# Mutating a nanobody against a Lactobacillaceae thioesterase domain-containing protein

Target, a thioesterase domain-containing protein from Lactobacillaceae: MTVAKFLHLNAEILTAELVTVTLPITAQTKQPYGVVHGGINALIAEEAASLGANEALKAAGRLDEVAVGVDIQTHHLASVTQGVLEGRATPIKIGGRIQTWQVTIREMITDTETAFSTVTLTSMSRPK

Starting nanobody, numbered sequentially along its chain: EVQLVESGGGLVQAGGSLRLSCVASGITIENRPTAWYRQPPGNERDWVATIYRDYTFYADSVKGRFTVSRDNAKNTLYLQMNSLEPEDTATYYCWDYRARIWGQGTLVTVSS

All structures and binding effects described here are predicted by computation, and none is measured.

## Mutant 1

Q: The starting nanobody is the first parent, meaning the best design so far. Its Thr50 (CDR2) rests on target Ile109, Tyr58 (CDR2) makes a backbone hydrogen bond to target Gln82, and Tyr97 (CDR3) lies against target Met108 and Ile109. What do p.Thr50Ile, p.Tyr58Trp and p.Tyr97Phe do together?

A: The mutant ranks far lower, and the parent stays. No reliable binding pose emerges, so the loss cannot be traced to any one mutation.

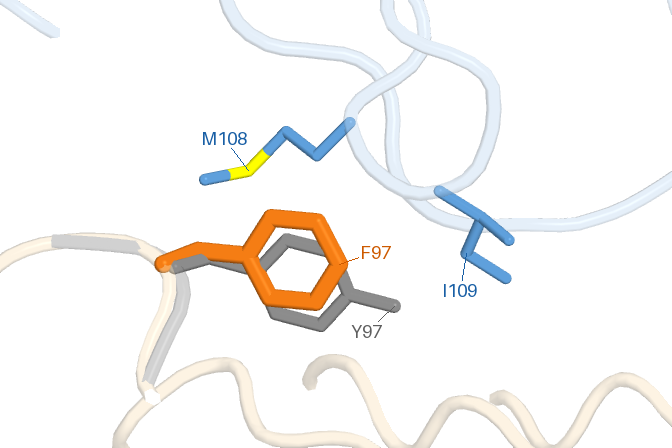
The p.Tyr97Phe mutation, laid onto the parent's pose near target Met108 and Ile109, with the old side chain gray, the new one orange and target residues blue. Only one of the repeated predictions is pictured each time, with dashes for its possible hydrogen bonds; the text goes by what most predictions agree on, which may be fewer bonds.

## Mutant 2

Q: Binder Phe57, in CDR2, covers target Gln82, Gly83, Val84 and Ile109. How does p.Phe57Gly fare?

A: It underperforms badly in silico and is dropped. The complex has no dependable pose. Glycine removes the ring and loosens the backbone, probably leaving this partly hydrophobic patch uncovered.

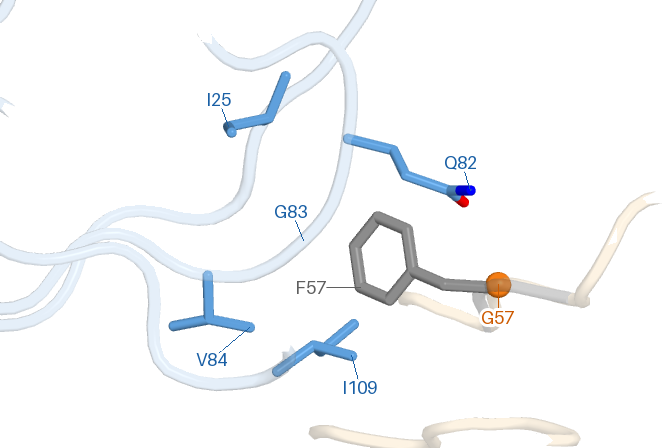
The p.Phe57Gly mutation, laid onto the parent's pose beside target Gln82, Gly83, Val84 and Ile109.

## Mutant 3

Q: Binder Tyr55, in CDR2, hydrogen-bonds to target His8 and sits against His8, Pro24 and Thr26. What follows from p.Tyr55Arg?

A: The parent is kept, as the mutant ranks far lower. Its placement on the target is uncertain. A flexible, charged chain is likely a poor substitute for a flat ring against histidine and proline.

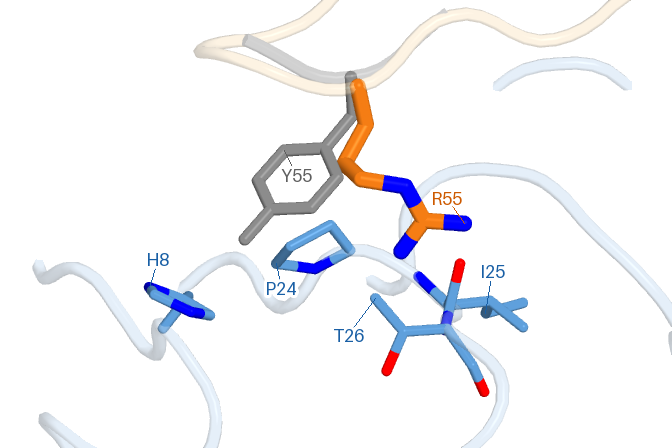
The p.Tyr55Arg mutation, laid onto the parent's pose near target His8, Pro24 and Thr26.

## Mutant 4

Q: In the binder, Thr50 touches target Ile109, Phe57 spans target Gln82 to Val84 plus Ile109, and the Tyr58 backbone bonds to target Gln82. How does the combination of p.Thr50Arg, p.Phe57Ile and p.Tyr58Phe compare?

A: It ranks far below the parent and is discarded. No convincing pose is found. A charge beside target Ile109 or the missing ring at binder position 57 could be responsible, but neither is tested alone here.

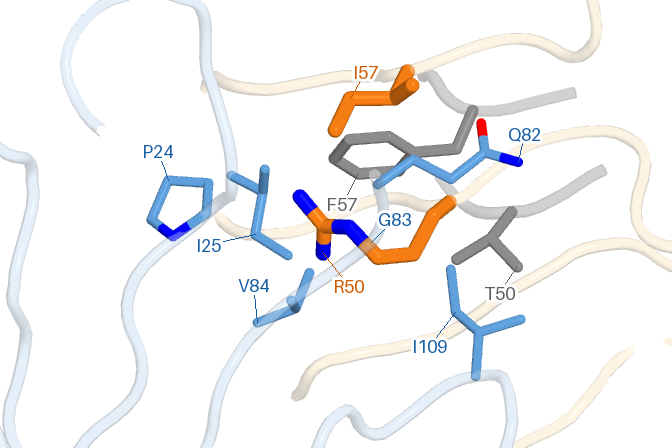
The p.Phe57Ile and p.Thr50Arg mutations, with target Gln82, Gly83, Val84 and Ile109.

## Mutant 5

Q: Binder Tyr55 has both a hydrogen bond to target His8 and packing against His8, Pro24 and Thr26. What is the effect of p.Tyr55Phe?

A: The mutant outperforms the parent in silico by a wide margin and becomes the new parent. Phe55 keeps the same packing partners without the hydrogen bond. The ring seems to be what matters, and the hydroxyl may cost more in lost hydration or awkward positioning than its bond repays.

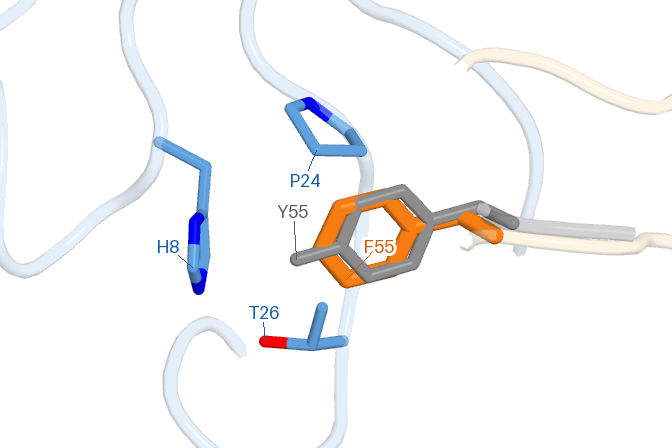
The p.Tyr55Phe mutation, with target His8, Pro24 and Thr26.

## Mutant 6

Q: Binder Asn31 (CDR1) only grazes target Glu12. Binder Tyr52 (CDR2) hydrogen-bonds to target Glu12 and Thr22 and lies on Thr22, Pro24 and Val84, while binder Phe55 meets target His8, Pro24 and Thr26. What comes of p.Asn31Gly, p.Tyr52His and p.Phe55Tyr?

A: The trio ranks far lower and is not kept. Gly31 still grazes target Glu12. His52 retains target Thr22 and Val84 but loses Glu12 and Pro24, and Tyr55 regains the target His8 bond but leaves Thr26. Binder Trp47, Phe57 and Tyr58 all lose target Gln82, suggesting a shifted interface. Undoing the gain of mutant 5 probably contributes.

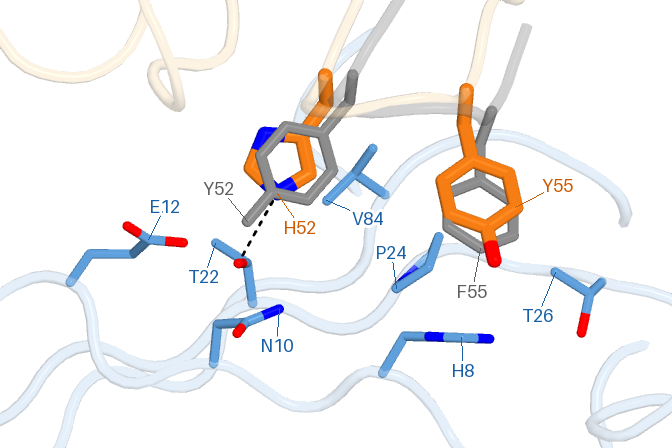
The p.Tyr52His and p.Phe55Tyr mutations, with target His8, Glu12, Thr22, Pro24, Thr26 and Val84.

## Mutant 7

Q: Binder Thr50 contacts target Ile109, and binder Tyr52 engages target Glu12, Thr22, Pro24 and Val84. Binder Arg98 (CDR3) forms a salt bridge with target Glu12. Where do p.Thr50Ser, p.Tyr52Arg and p.Arg98Phe leave the design?

A: They leave it ranked far below the parent, which stands. The prediction settles on no trustworthy pose. Losing the ring at position 52 and the charge at position 98 are both plausible causes, but cannot be separated.

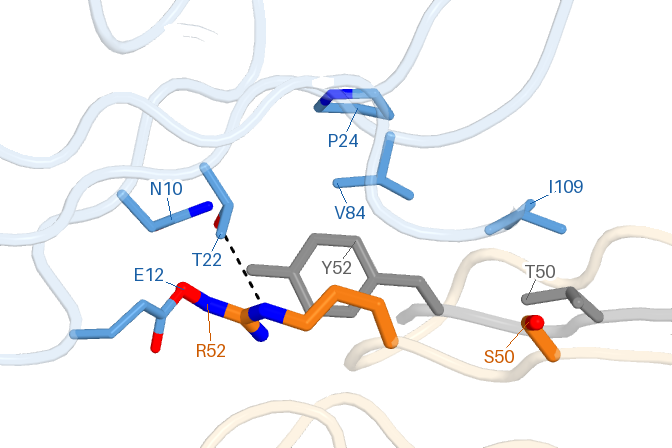
The p.Tyr52Arg and p.Thr50Ser mutations, with target Glu12, Thr22, Pro24, Val84 and Ile109.

## Mutant 8

Q: Binder Phe55 lies on target His8, Pro24 and Thr26, binder Phe57 on target Gln82 to Val84 and Ile109, and binder Tyr97 on target Met108 and Ile109. What happens when p.Phe55Tyr, p.Phe57Tyr and p.Tyr97Phe redistribute the hydroxyl groups?

A: The mutant underperforms heavily in silico and is set aside. It has no credible pose. Tyrosine at position 55 is already disfavored, so this says little about the other two mutations.

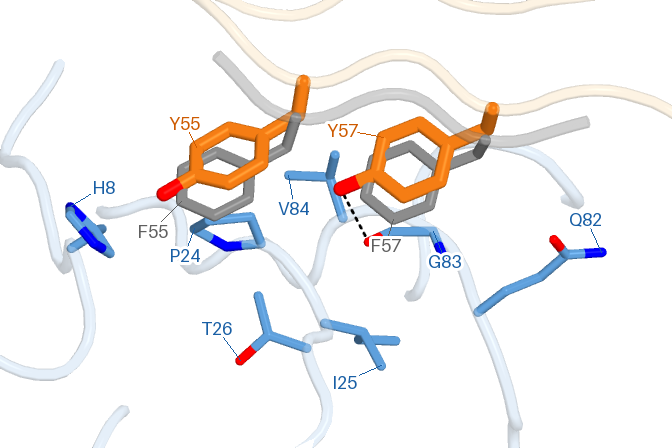
The p.Phe57Tyr and p.Phe55Tyr mutations, with target His8, Pro24, Thr26, Gln82, Gly83 and Val84.

## Mutant 9

Q: Binder Thr50 rests against target Ile109. What does p.Thr50Val, which swaps a hydroxyl for a methyl, do?

A: The ranking is essentially unchanged, so the parent keeps Thr50. Val50 touches target Ile109 just as threonine does. The two have similar branched shapes, and shape seems to count for more than polarity here.

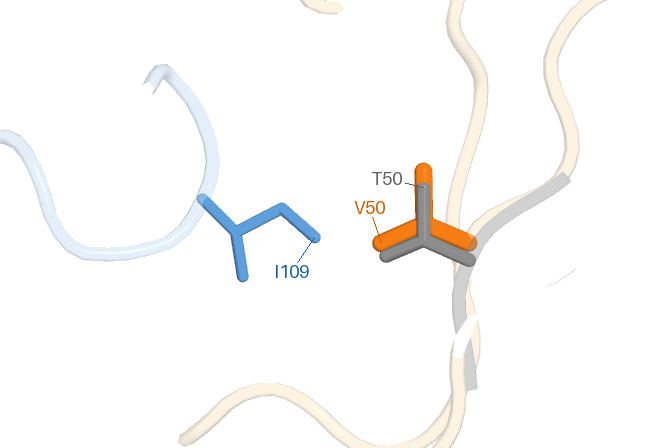
The p.Thr50Val mutation, with target Ile109.

## Mutant 10

Q: The ring of binder Tyr97 lies across target Met108 and Ile109. How does p.Tyr97Ile compare?

A: It ranks lower and is not carried forward. Ile97 holds target Met108 but loses Ile109. Neighboring binder Arg98 picks up target Met108 and gives up its salt bridge to Glu12. The shorter side chain may both lose reach and let CDR3 rearrange.

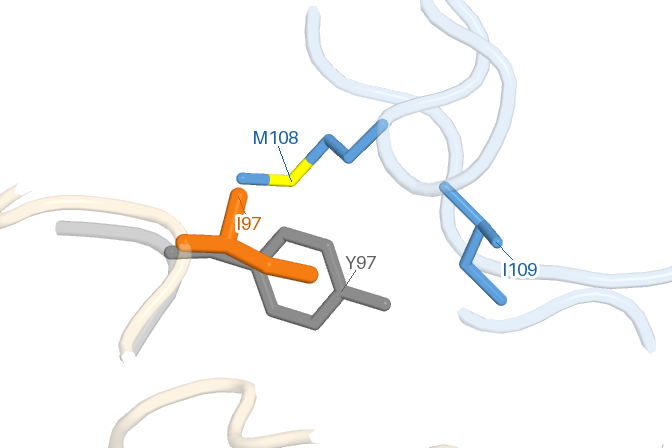
The p.Tyr97Ile mutation, with target Met108 and Ile109.

## Mutant 11

Q: Binder Phe57 still covers target Gln82, Gly83, Val84 and Ile109. What does p.Phe57Gly do now that the parent carries Phe55?

A: Once again the mutant ranks far lower and is dropped. As before, no reliable pose appears. The improvement at position 55 apparently cannot compensate for the missing ring at 57.

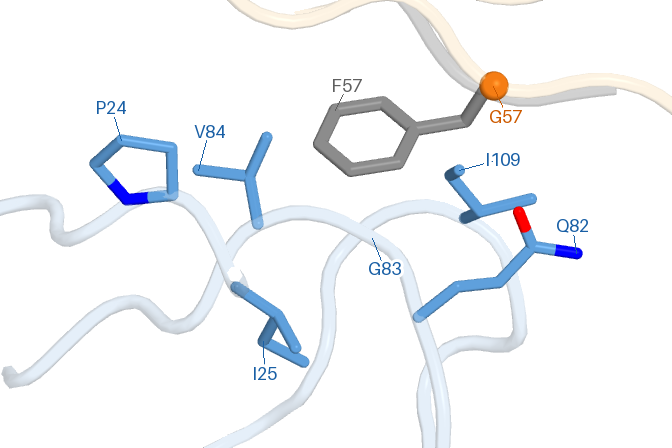
The p.Phe57Gly mutation, laid onto the current parent's pose beside target Gln82, Gly83, Val84 and Ile109.

## Mutant 12

Q: Binder Arg98 leans on target Glu12 and pairs with its charge. What results from p.Arg98Gly?

A: In silico the mutant underperforms, and Arg98 stays. Gly98 makes no lasting contact with the target. The lost salt bridge is a likely cause, though glycine may also make the loop more mobile.

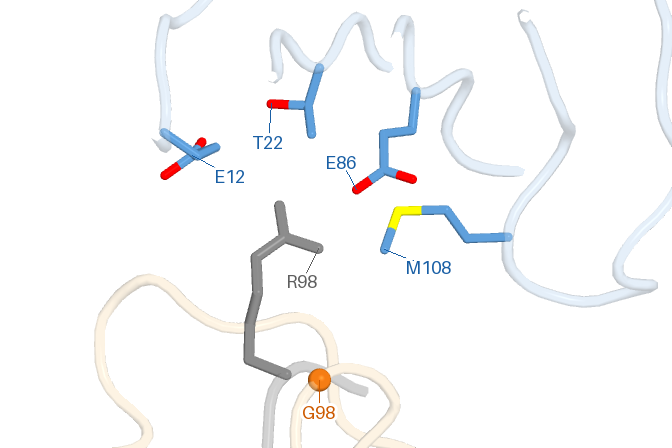
The p.Arg98Gly mutation, with target Glu12, Thr22, Glu86 and Met108.

## Mutant 13

Q: Binder Phe55 nestles against target His8, Pro24 and Thr26. How does the aliphatic substitution p.Phe55Leu fare?

A: The mutant ranks far lower, leaving the parent in place. Its pose is undetermined. Leucine is hydrophobic, but probably lacks the broad, flat face that suits the target's histidine and proline rings.

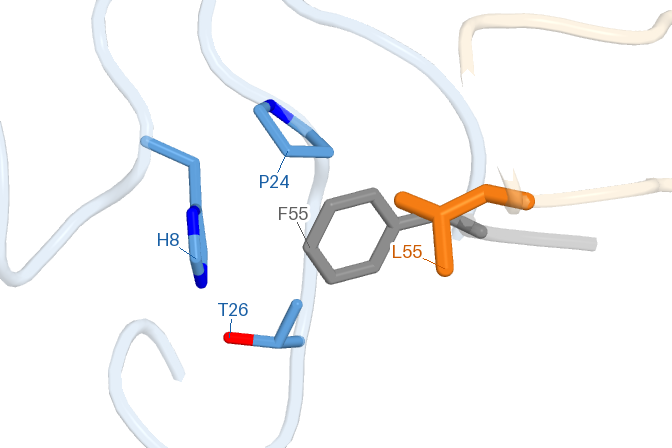
The p.Phe55Leu mutation, with target His8, Pro24 and Thr26.

## Mutant 14

Q: What about p.Phe55Met, which offers the same target His8, Pro24 and Thr26 a longer, more flexible side chain than leucine?

A: It too underperforms sharply in silico, and Phe55 remains. No dependable pose is predicted. Taken with arginine, leucine and tyrosine, this suggests that the site favors an aromatic ring with no polar tip.

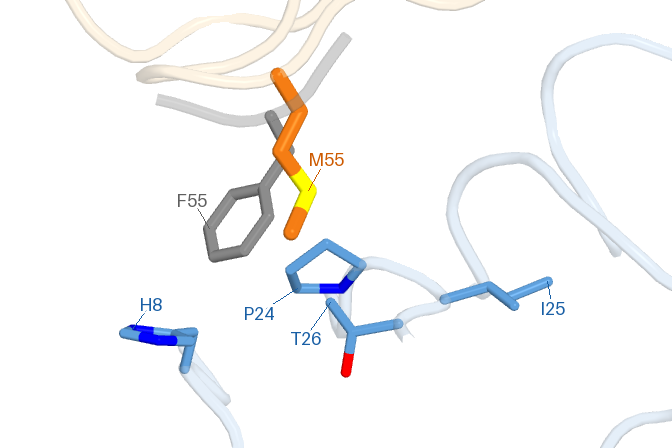
The p.Phe55Met mutation, with target His8, Pro24 and Thr26.

## Mutant 15

Q: Binder Arg98 reaches target Glu12 to form its salt bridge. What does the shorter, neutral side chain of p.Arg98Asn do?

A: This mutant ranks lower, so the parent is retained. Asn98 only brushes target Met108 and no longer meets Glu12. Since glycine also ranks lower, arginine's length and charge appear useful in this parent.

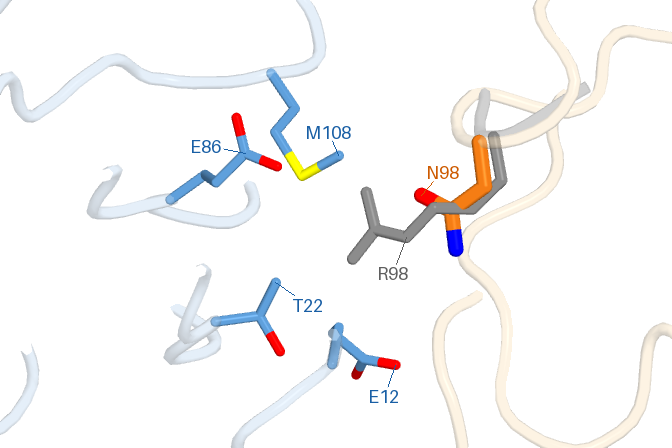
The p.Arg98Asn mutation, with target Glu12, Thr22, Glu86 and Met108.

## Mutant 16

Q: Binder Asp54, in CDR2, has no consistent contact with the target. What is the effect of p.Asp54Glu?

A: The mutant ranks higher and takes over as parent. Glu54 keeps the negative charge and, being longer, just reaches target His8. So faint a contact does not really explain the gain, and an effect on the loop's shape is also possible.

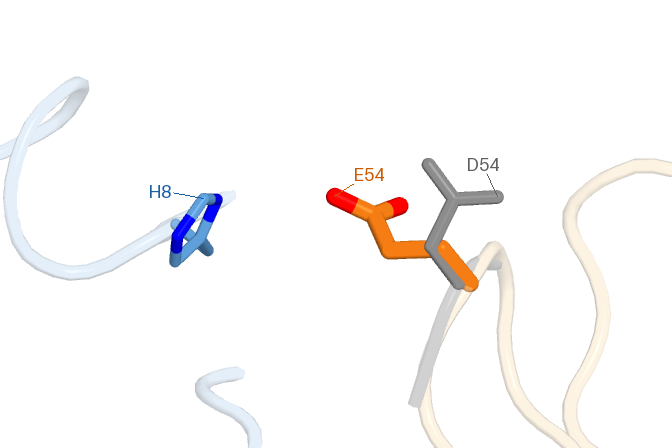
The p.Asp54Glu mutation, with target His8.

## Mutant 17

Q: Binder Pro33 (CDR1) touches target Met108. Binder Tyr52 hydrogen-bonds to target Glu12 and Thr22 and lies on Thr22, Pro24 and Val84, while binder Ala99 (CDR3) has no stable contact. What do p.Pro33Met, p.Tyr52Phe and p.Ala99Leu do together?

A: They outperform the parent in silico, and all three are carried forward. Met33 reaches target Val84 and Ile109 as well as Met108. Phe52 keeps its packing without the hydrogen bonds, and Leu99 still makes no stable contact.

Elsewhere, binder Arg53 trades target Asn10 and a salt bridge with Glu12 for a hydrogen bond to the His8 backbone, and binder Tyr97 loses target Met108. Broader hydrophobic packing may outweigh the lost polar contacts, but no single mutation can be credited.

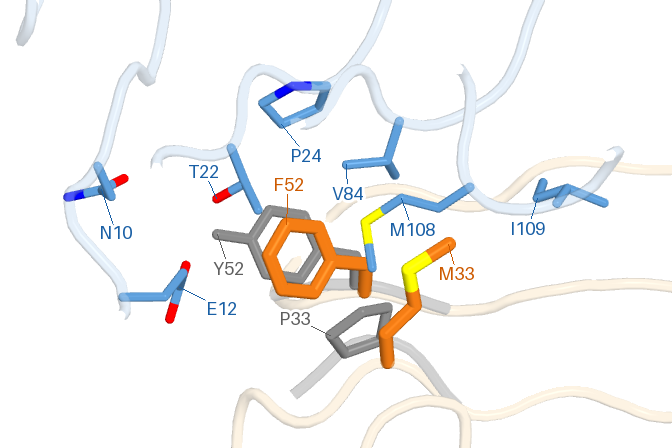
The p.Tyr52Phe and p.Pro33Met mutations, with target Glu12, Thr22, Pro24, Val84, Met108 and Ile109.

## Mutant 18

Q: Binder Tyr58 makes a backbone hydrogen bond to target Gln82. How does p.Tyr58Arg compare?

A: It ranks about level with the parent, which keeps Tyr58. Arg58 makes the same bond. A main-chain interaction need not depend on the side chain, which probably explains the tolerance.

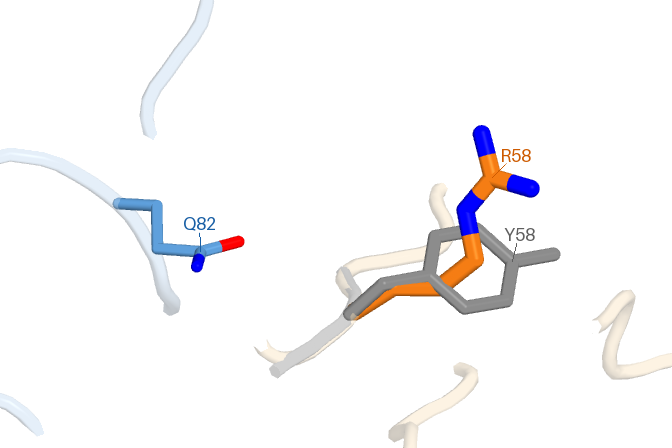
The p.Tyr58Arg mutation, with target Gln82.

## The best design

Mutant 17 is the best overall, ranking far higher than the starting nanobody, with a confidently predicted interface. It carries p.Pro33Met, p.Tyr52Phe, p.Asp54Glu, p.Tyr55Phe and p.Ala99Leu.

Final sequence: EVQLVESGGGLVQAGGSLRLSCVASGITIENRMTAWYRQPPGNERDWVATIFREFTFYADSVKGRFTVSRDNAKNTLYLQMNSLEPEDTATYYCWDYRLRIWGQGTLVTVSS

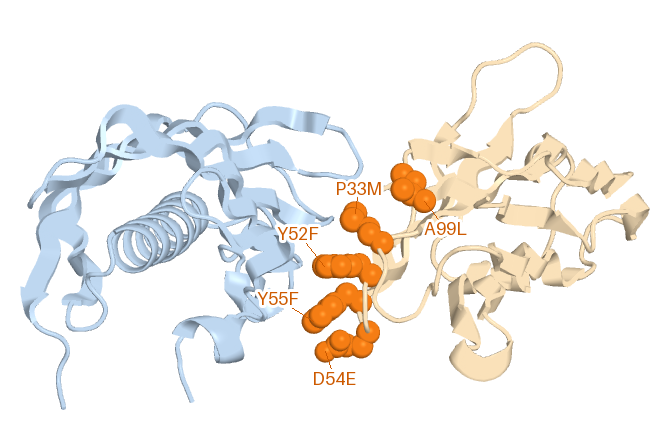
The whole final complex, with the target pale blue, the binder pale orange and the side chains that differ from the start as orange spheres.

## What this target wants from a binder

The predictions favor an interface carried mainly by aromatic rings in CDR2. Binder position 55 does best with phenylalanine against target His8, Pro24 and Thr26. Binder Phe57 covers target Gln82 to Val84 and Ile109, and Phe52 lies on target Thr22, Pro24 and Val84, although its advantage over tyrosine is never isolated.

Around target Ile109, the favored design gathers binder Met33, framework Trp47, Thr50 and Tyr97. Position 50 accepts threonine or valine, while position 97 prefers tyrosine to isoleucine.

Polar contacts appear more negotiable. Binder position 58 bonds through its backbone and takes tyrosine or arginine, Arg53 bonds to the target His8 backbone, and glutamate is favored over aspartate at 54. Arginine at 98 ranks above glycine and asparagine, though it is not among the final design's main contacts.

The predictions argue against glycine at binder position 57, against tyrosine, arginine, leucine or methionine at 55, and against preserving a hydrogen bond for its own sake when a plain ring can provide the packing.